# A nanobody against a HigA antidote protein

A tyrosine on a short helix sits in the middle of this site, with acidic residues to one side and more aromatic ones to the other. The target is a HigA family addiction module antidote protein from Acidobacteriota, possibly just one domain of it.

Target sequence: MLFNPSHPGEVLKDYLGDMTVKEAARRLGVTRSNLSRILNGRAGISAAMSMRLAKAMPYTSPEFWLKMQLNYDLSKAQKSRQPKIKPFPARPHKELASASI

Starting nanobody: QVQLVESGGGSVQAGGSLRLSCAASGVTLSKYISGWFRQAPGKQREFVAAITRRLAIPYYADSVKGRFTITRDNAKNTMYLQMDSLKPEDTAVYYCNAARTPTLYGDADYWGQGTQVTVSS

Predicted structure:
């Protein structure tokens, strides 16, 4: 699960089961289009949405949903080609930095 | 025929541990939101823990967070509740259940018959 996590929308679909998108959107106070995009992996779970989800399913928390989104986003980024980035250098000693000029 | 059978209940001293099992037949637990509720004498049934369908993501009531752990073994079609650091307040009949949709506290398709857990001070 860690190195190929599901999109948080798939997890939410797992929670919703047989509840229709129309009914879930109405109960969450969002548009069907917005919820559908999340469920289909076309949009992520925002902080605002995480608060709504935790209220609708009160044994979950906003952190529960946001952590899933974080893990998914990091996994996707890690699978993309990465630019080469070096660590920032240690701050040079004042005298050494002056000598380097 | 769908059957959920709890086991592993019993008596234990405060601070002790118990592991409850819920063996399912006639349904595949990984297709349901399944979990545990408990009922103490004279009280309403209360939510304890649940685990999601395929992804098996657990969630807990605040009163048991950090002390109880829900897991599921799909090969055995069985879910478990590991109960650690037990308190007298945990004394109740524990029921496992399974639901196709998110429930508002105990509206589930199937229920077990319950197992007694008693925690002595």
């Amino acid at each position: 699960m860690l190195f190929n996590p599901s999109h948080p929308g798939e997890v939410l679909k797992d929670y919703l089961g047989d509840m229709t998108v129309k009914e879930a959107a109405r109960r969450l106070g969002v548009t069907r289009s917005n919820l559908s995009r999340i469920l289909n992996g076309r949009a992520g779970i925002s902080a605002a949405m995480s608060m709504r989800l935790a209220k609708a399913m009160p044994y979950t928390s906003p952190e529960f949903w946001l952590k899933m989104q974080l893990n998914y986003d990091l996994s996707k980024a890690q699978k993309s080609r990465q630019p080469k980035i070096k660590p920032f250098p240690a701050r040079p000693h004042k005298e050494l930095a002056s000598a380097s000029i | 025929q769908v059957q959920l059978v709890e086991s592993g209940g019993g008596s234990v001293q405060a601070g002790g541990s118990l592991r409850l099992s819920c063996a399912a037949s006639g349904v595949t637990l990984s297709k349901y939101i399944s979990g545990w509720f408990r009922q103490a004498p004279g009280k309403q049934r209360e939510f304890v823990a649940a685990i999601t369908r395929r992804l098996a993501i657990p969630y807990y009531a605040d009163s048991v967070k950090g002390r109880f752990t829900i897991t599921r073994d799909n090969a055995k079609n069985t879910m478990y509740l590991q109960m650690d650091s037990l308190k007298p307040e945990d004394t109740a009949v524990y029921y496992c259940n399974a639901a196709r949709t998110p429930t508002l506290y105990g509206d589930a398709d199937y229920w077990g018959q319950g197992t007694q857990v008693t925690v002595s001070s």

Every structure here is modelled, and every verdict on binding is a prediction drawn from those models, not a measurement. Numbering runs sequentially along each chain, without an antibody scheme.

At the start, the binder's CDR2 lies along target E10, V11 and D14, while CDR3 reaches Y15, L16 and D18. Both chains have a Y59, so watch whose is meant. Each variant is compared with the template, the best design so far.

## A99->R

Binder A99, in CDR3, has no steady contact with the target. Is it correct to say that A99->R outperforms the template?

Correct: predicted binding is far better, and this becomes the template. The pose shifts, and R99 grazes target P58 and Y59. So light a touch hardly explains the gain, which may owe more to the repositioning.

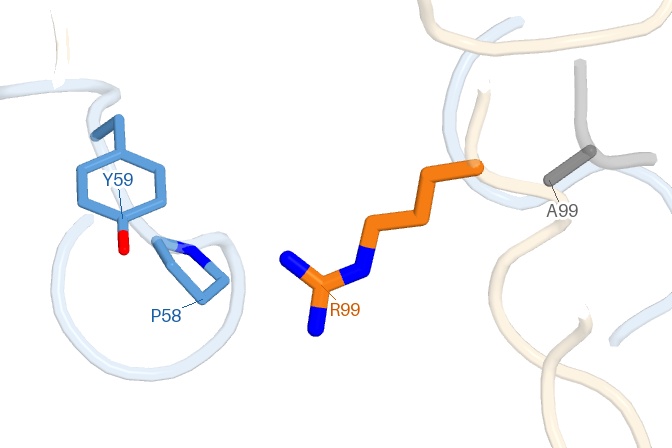
A99->R near target P58 and Y59, with the old side chain gray, the new one orange and target residues blue. Dashes in these pictures mark polar contacts in a single prediction; only those that persist from model to model count as bonds in the text.

## L55->V

Binder L55, in CDR2, rests against target E10, V11 and D14, with a backbone hydrogen bond to D14. Is L55->V predicted to be an improvement?

No, a large step backward, with no reliable pose. Valine is shorter and branches near the backbone, so it may not fill leucine's place.

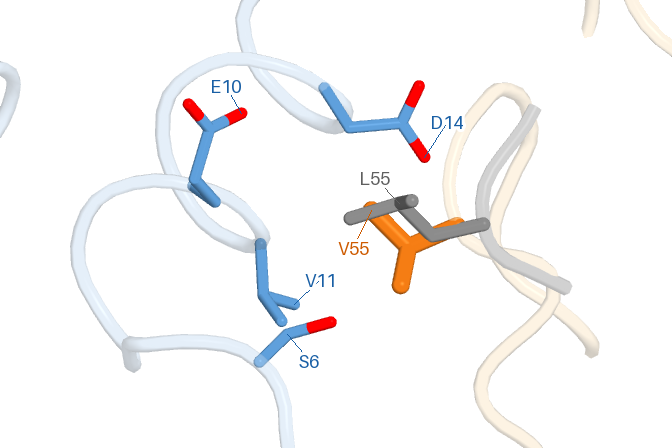
L55->V, laid onto the template's pose, near target E10, V11 and D14.

## L55->G

Does removing that same side chain altogether, with L55->G, tend to improve or spoil binding?

It is predicted to spoil it badly, and the model finds no convincing placement. Glycine probably leaves target V11 uncovered and loosens the loop.

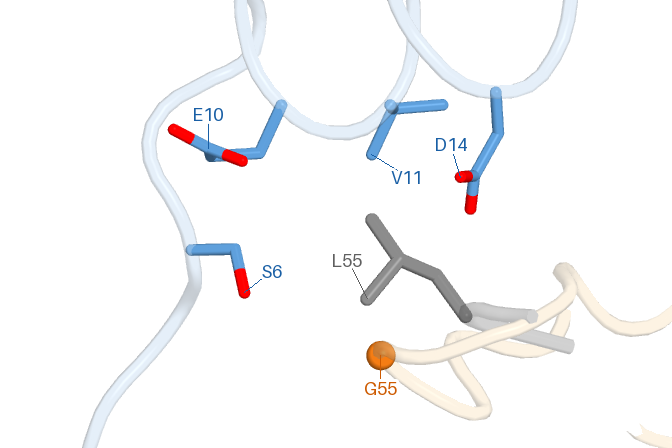
L55->G near target E10, V11 and D14.

## T52->E

Binder T52, also in CDR2, hydrogen-bonds to target D14. Might T52->E be expected to bind more poorly?

Yes, far poorer binding is expected, and the pose is uncertain. A likely reason is that a small hydrogen-bond donor gives way to a longer, negative group beside an aspartate.

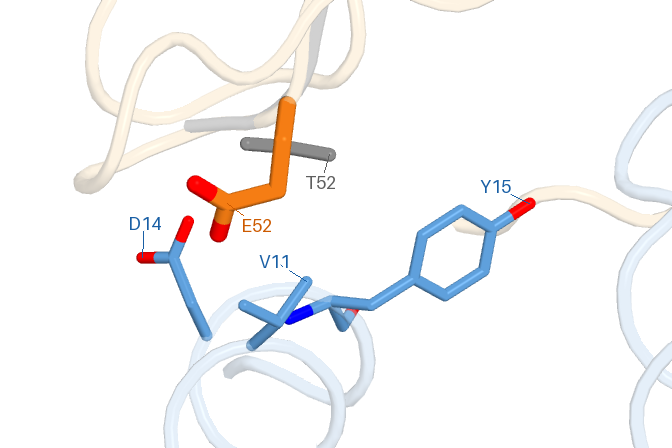
T52->E, laid onto the template's pose, near target V11, D14 and Y15.

## R53->Y

In CDR2, binder R53 hydrogen-bonds through its backbone to target D14, bonds to the backbone of D14 and Y15, and leans on D14 and G17. Would R53->Y outperform the template?

No, it is predicted to underperform. Y53 keeps only the G17 contact, and the pose shifts. Binder R100 gains a backbone bond with target D18, but binder I33 leaves target Y15, among other exchanges. Arginine probably suits the exposed carbonyls at this helix end better than a ring does.

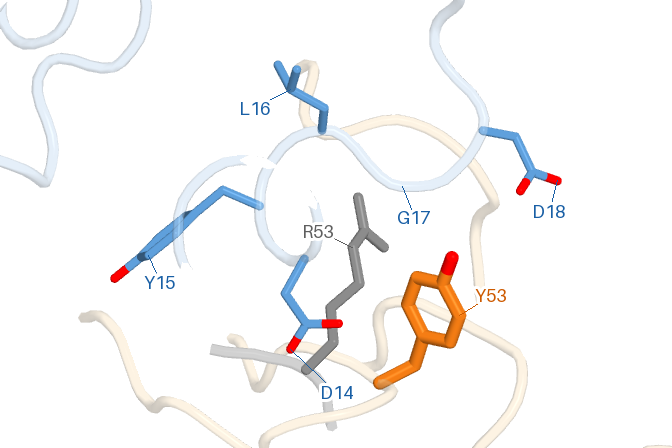
R53->Y near target D14, Y15 and G17.

## L55->R and P102->V

Binder L55 covers target E10, V11 and D14, while P102, in CDR3, lies against L16 and M19. Are L55->R and P102->V together a predicted improvement?

No, a large step backward, without a trustworthy pose. Burying a charge at 55 or losing proline's rigidity could each be responsible.

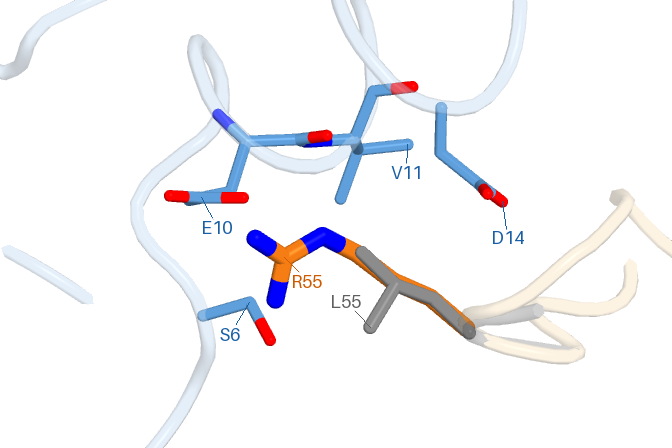
L55->R, laid onto the template's pose, near target E10, V11 and D14.

## R54->H and Y105->P

Binder R54, in CDR2, has a salt bridge to target E10 and a backbone bond to D14. Y105, in CDR3, has no lasting contact. Do R54->H and Y105->P improve or spoil binding?

They improve it in the prediction, and both enter the template. H54 keeps the backbone bond but not the salt bridge, and binder F37 loses touch with target Y59. P105 settles against target P58 and Y59, a plausible ring-on-ring gain, though this variant cannot separate the replacements.

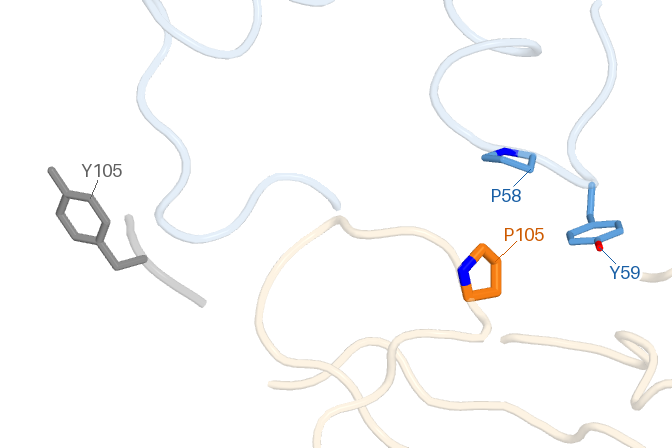
Y105->P, with the old binder laid onto the new pose, near target P58 and Y59.

## Y59->S

The binder's Y59, in CDR2, sits against target Y59, T60 and F64. Might Y59->S bind more poorly?

Yes, far poorer binding is expected. S59 only brushes target Y15, Y59 and F64. Binder R99 trades a hydrogen bond it now has with target Y15 for one with target Y59. Serine seems too small for this aromatic patch.

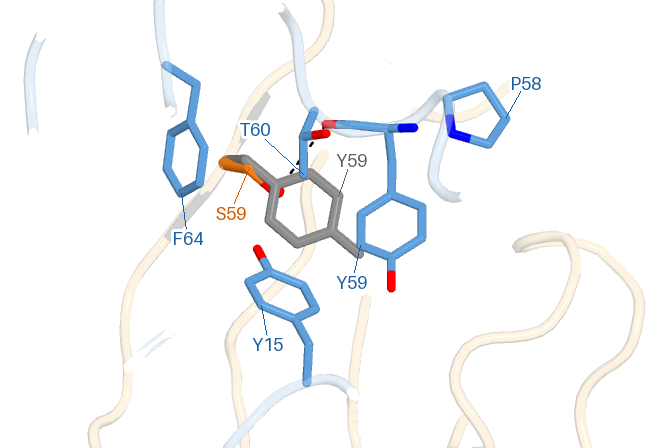
Binder Y59->S near target Y15, Y59, T60 and F64.

## L55->V and G106->D

Binder L55 still spans target E10, V11 and D14, and G106, in CDR3, makes no steady contact. Does pairing L55->V with G106->D outperform the template?

No, it is predicted to underperform by far. V55 reaches only D14, and D106 finds no partner. Binder T52 and Y59 gain contacts with target Y15, but T52 loses its bond to D14. Valine's earlier result makes it the likelier cause.

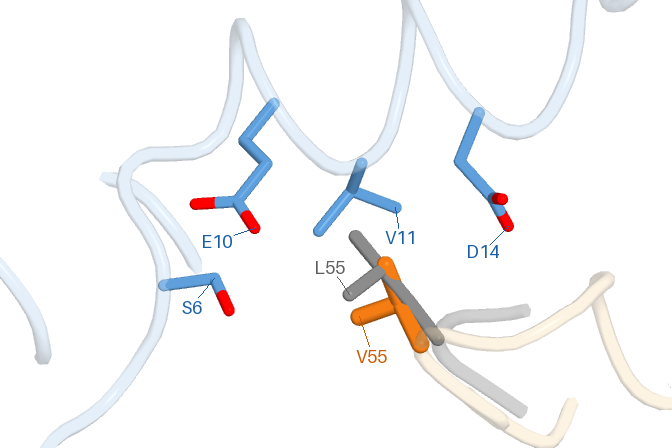
L55->V near target E10, V11 and D14.

## Y59->W

Return to binder Y59 and its contacts with target Y59, T60 and F64. Is Y59->W predicted to be an improvement?

Yes, an improvement, and it joins the template. W59 keeps those neighbours and adds target Y15, probably because its broader ring spans more of the patch.

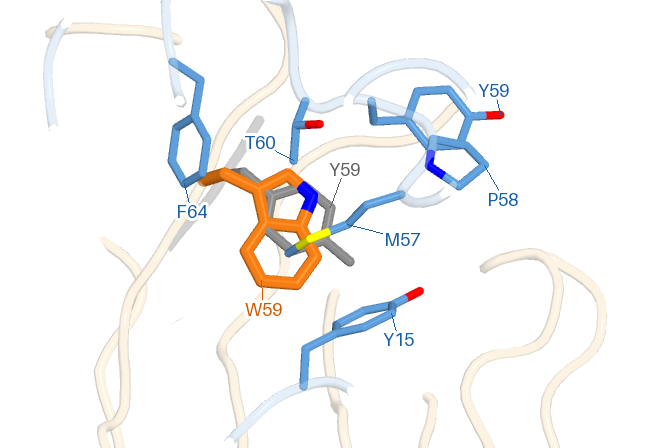
Binder Y59->W near target Y15, Y59, T60 and F64.

## T103->Y

Binder T103, in CDR3, just grazes target Y15. Does T103->Y tend to improve or spoil binding?

It is predicted to spoil it badly. Y103 also only grazes Y15, so the contacts do not explain the loss.

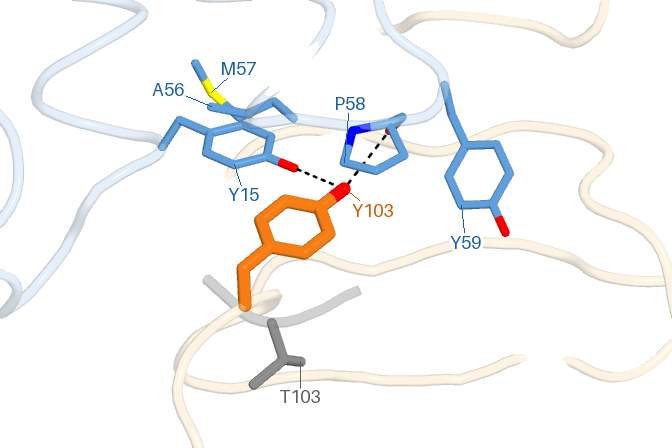
T103->Y near target Y15, P58 and Y59.

## H54->R

Binder H54 holds target D14 through its backbone. Might restoring arginine, with H54->R, weaken binding?

No, predicted binding is similar, and the template keeps H54. R54 makes the same backbone bond without regaining the salt bridge. This suggests that P105 supplied the earlier pair's gain.

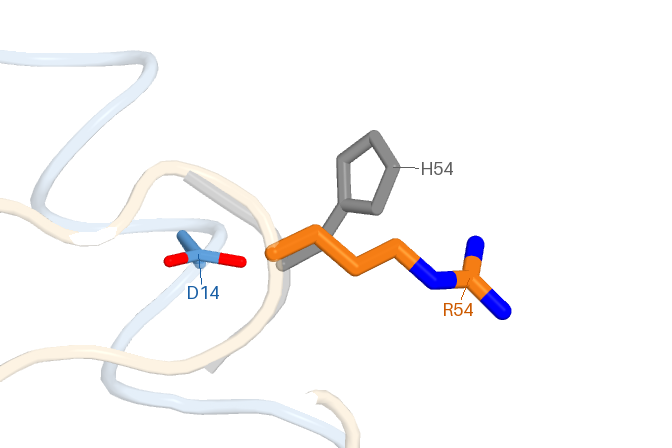
H54->R near target D14.

## W59->F

Binder W59 touches target Y15, Y59, T60 and F64. Is it correct that W59->F outperforms the template?

Incorrect: it is predicted to underperform. F59 retains T60 and F64 but loses both target tyrosines, so reach appears to matter as well as aromatic character.

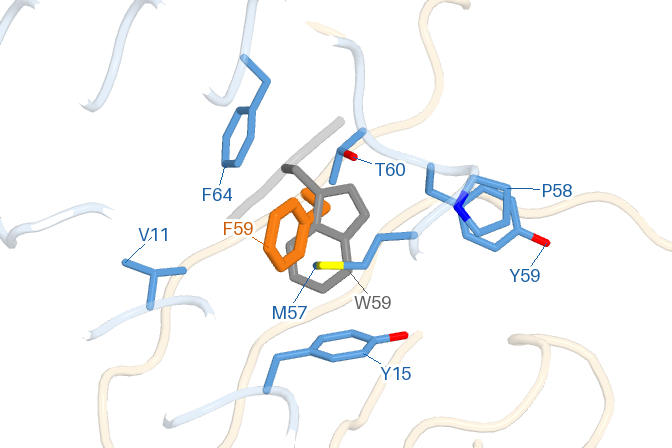
W59->F near target Y15, Y59, T60 and F64.

## W59->Y and R99->A

Binder W59 covers the aromatic patch, while R99 lies against target Y15 and hydrogen-bonds to it. Are the reversions W59->Y and R99->A a predicted improvement?

No, a large step backward. Binder Y59 keeps tryptophan's neighbours and bonds to target Y15, and binder F37 regains target Y59, but A99 has no steady contact. Both replacements undo earlier gains, so both probably contribute.

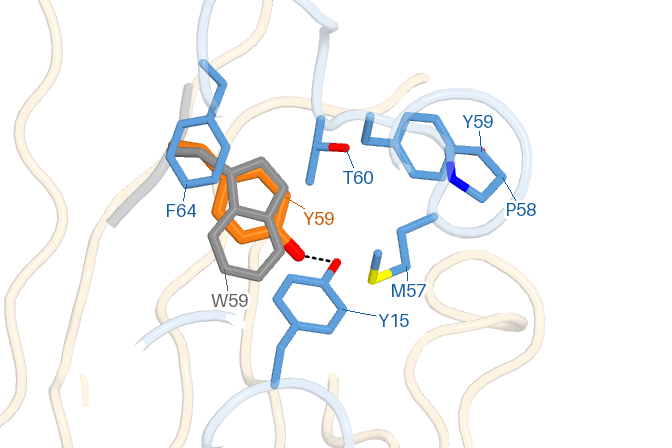
W59->Y near target Y15, Y59, T60 and F64.

## L55->F

Binder L55 lies on target E10, V11 and D14, its backbone bonded to D14. Does the larger ring of L55->F improve or spoil binding?

It spoils predicted binding badly. F55 touches the same residues and binder I57 reaches target M68, but the backbone bond disappears, as do T52's bond to D14 and R53's contact with G17. The ring may pry CDR2 out of position.

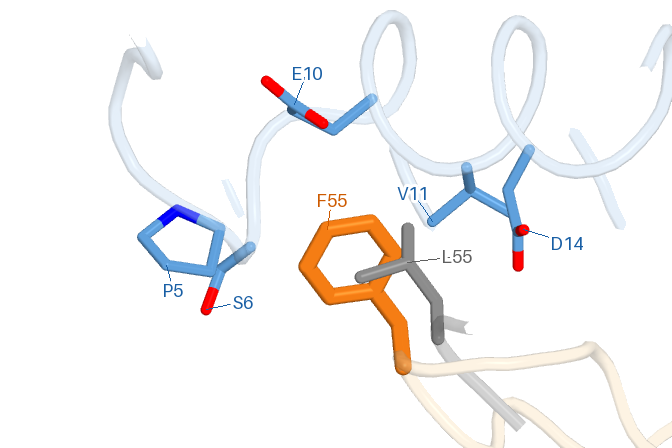
L55->F near target E10, V11 and D14.

## T52->K and T103->Y

Binder T52 bonds to target D14, and T103 lightly touches Y15. Might T52->K with T103->Y bind more poorly?

Yes, far poorer binding is expected, and no dependable pose emerges. T103->Y was costly alone, so lysine's own effect is unknown.

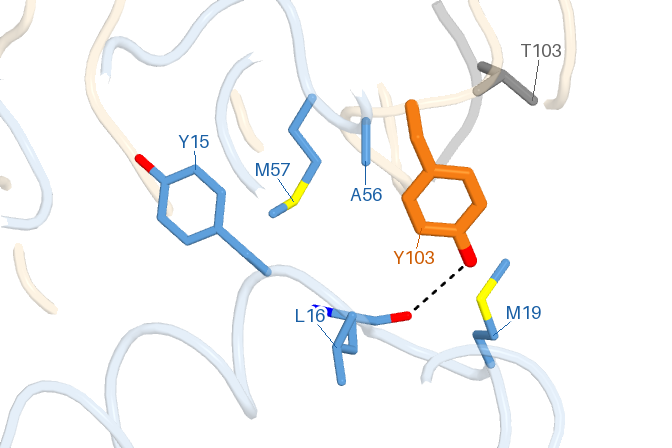
T103->Y, laid onto the template's pose, near target Y15, L16 and M19.

## What this target wants

The best design carries A99->R, R54->H, Y105->P and Y59->W. It is predicted to bind far better than the start, with a confidently modelled interface.

Final nanobody: QVQLVESGGGSVQAGGSLRLSCAASGVTLSKYISGWFRQAPGKQREFVAAITRHLAIPWYADSVKGRFTITRDNAKNTMYLQMDSLKPEDTAVYYCNARRTPTLPGDADYWGQGTQVTVSS

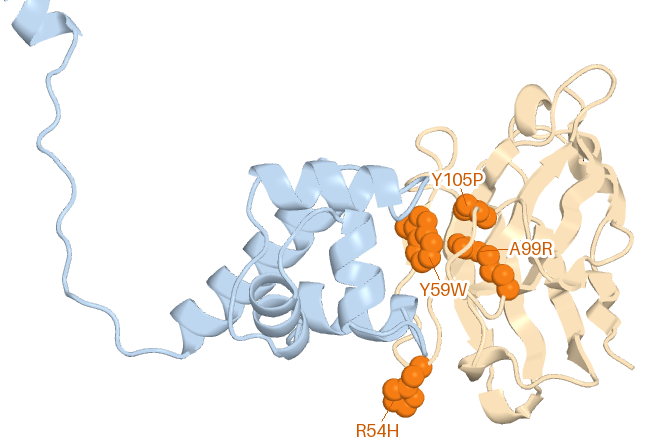
The final complex, target pale blue and binder pale orange, with side chains changed from the start as orange spheres.

The predictions favor a CDR2 fitted closely around target D14, with a small hydrogen-bond donor at binder 52, arginine at 53 and leucine at 55 to cover target V11. Position 54 binds through its backbone and accepts histidine or arginine.

On the aromatic side, they favor tryptophan at binder 59, arginine at 99 against target Y15, and probably proline at 105 against target P58 and Y59. Binder I33, F47, I57 and P102 add nonpolar contacts, though none was tested alone.

They argue against an acid at binder 52, tyrosine at 53 or 103, a smaller side chain at 59, and either shrinking or enlarging the leucine at 55.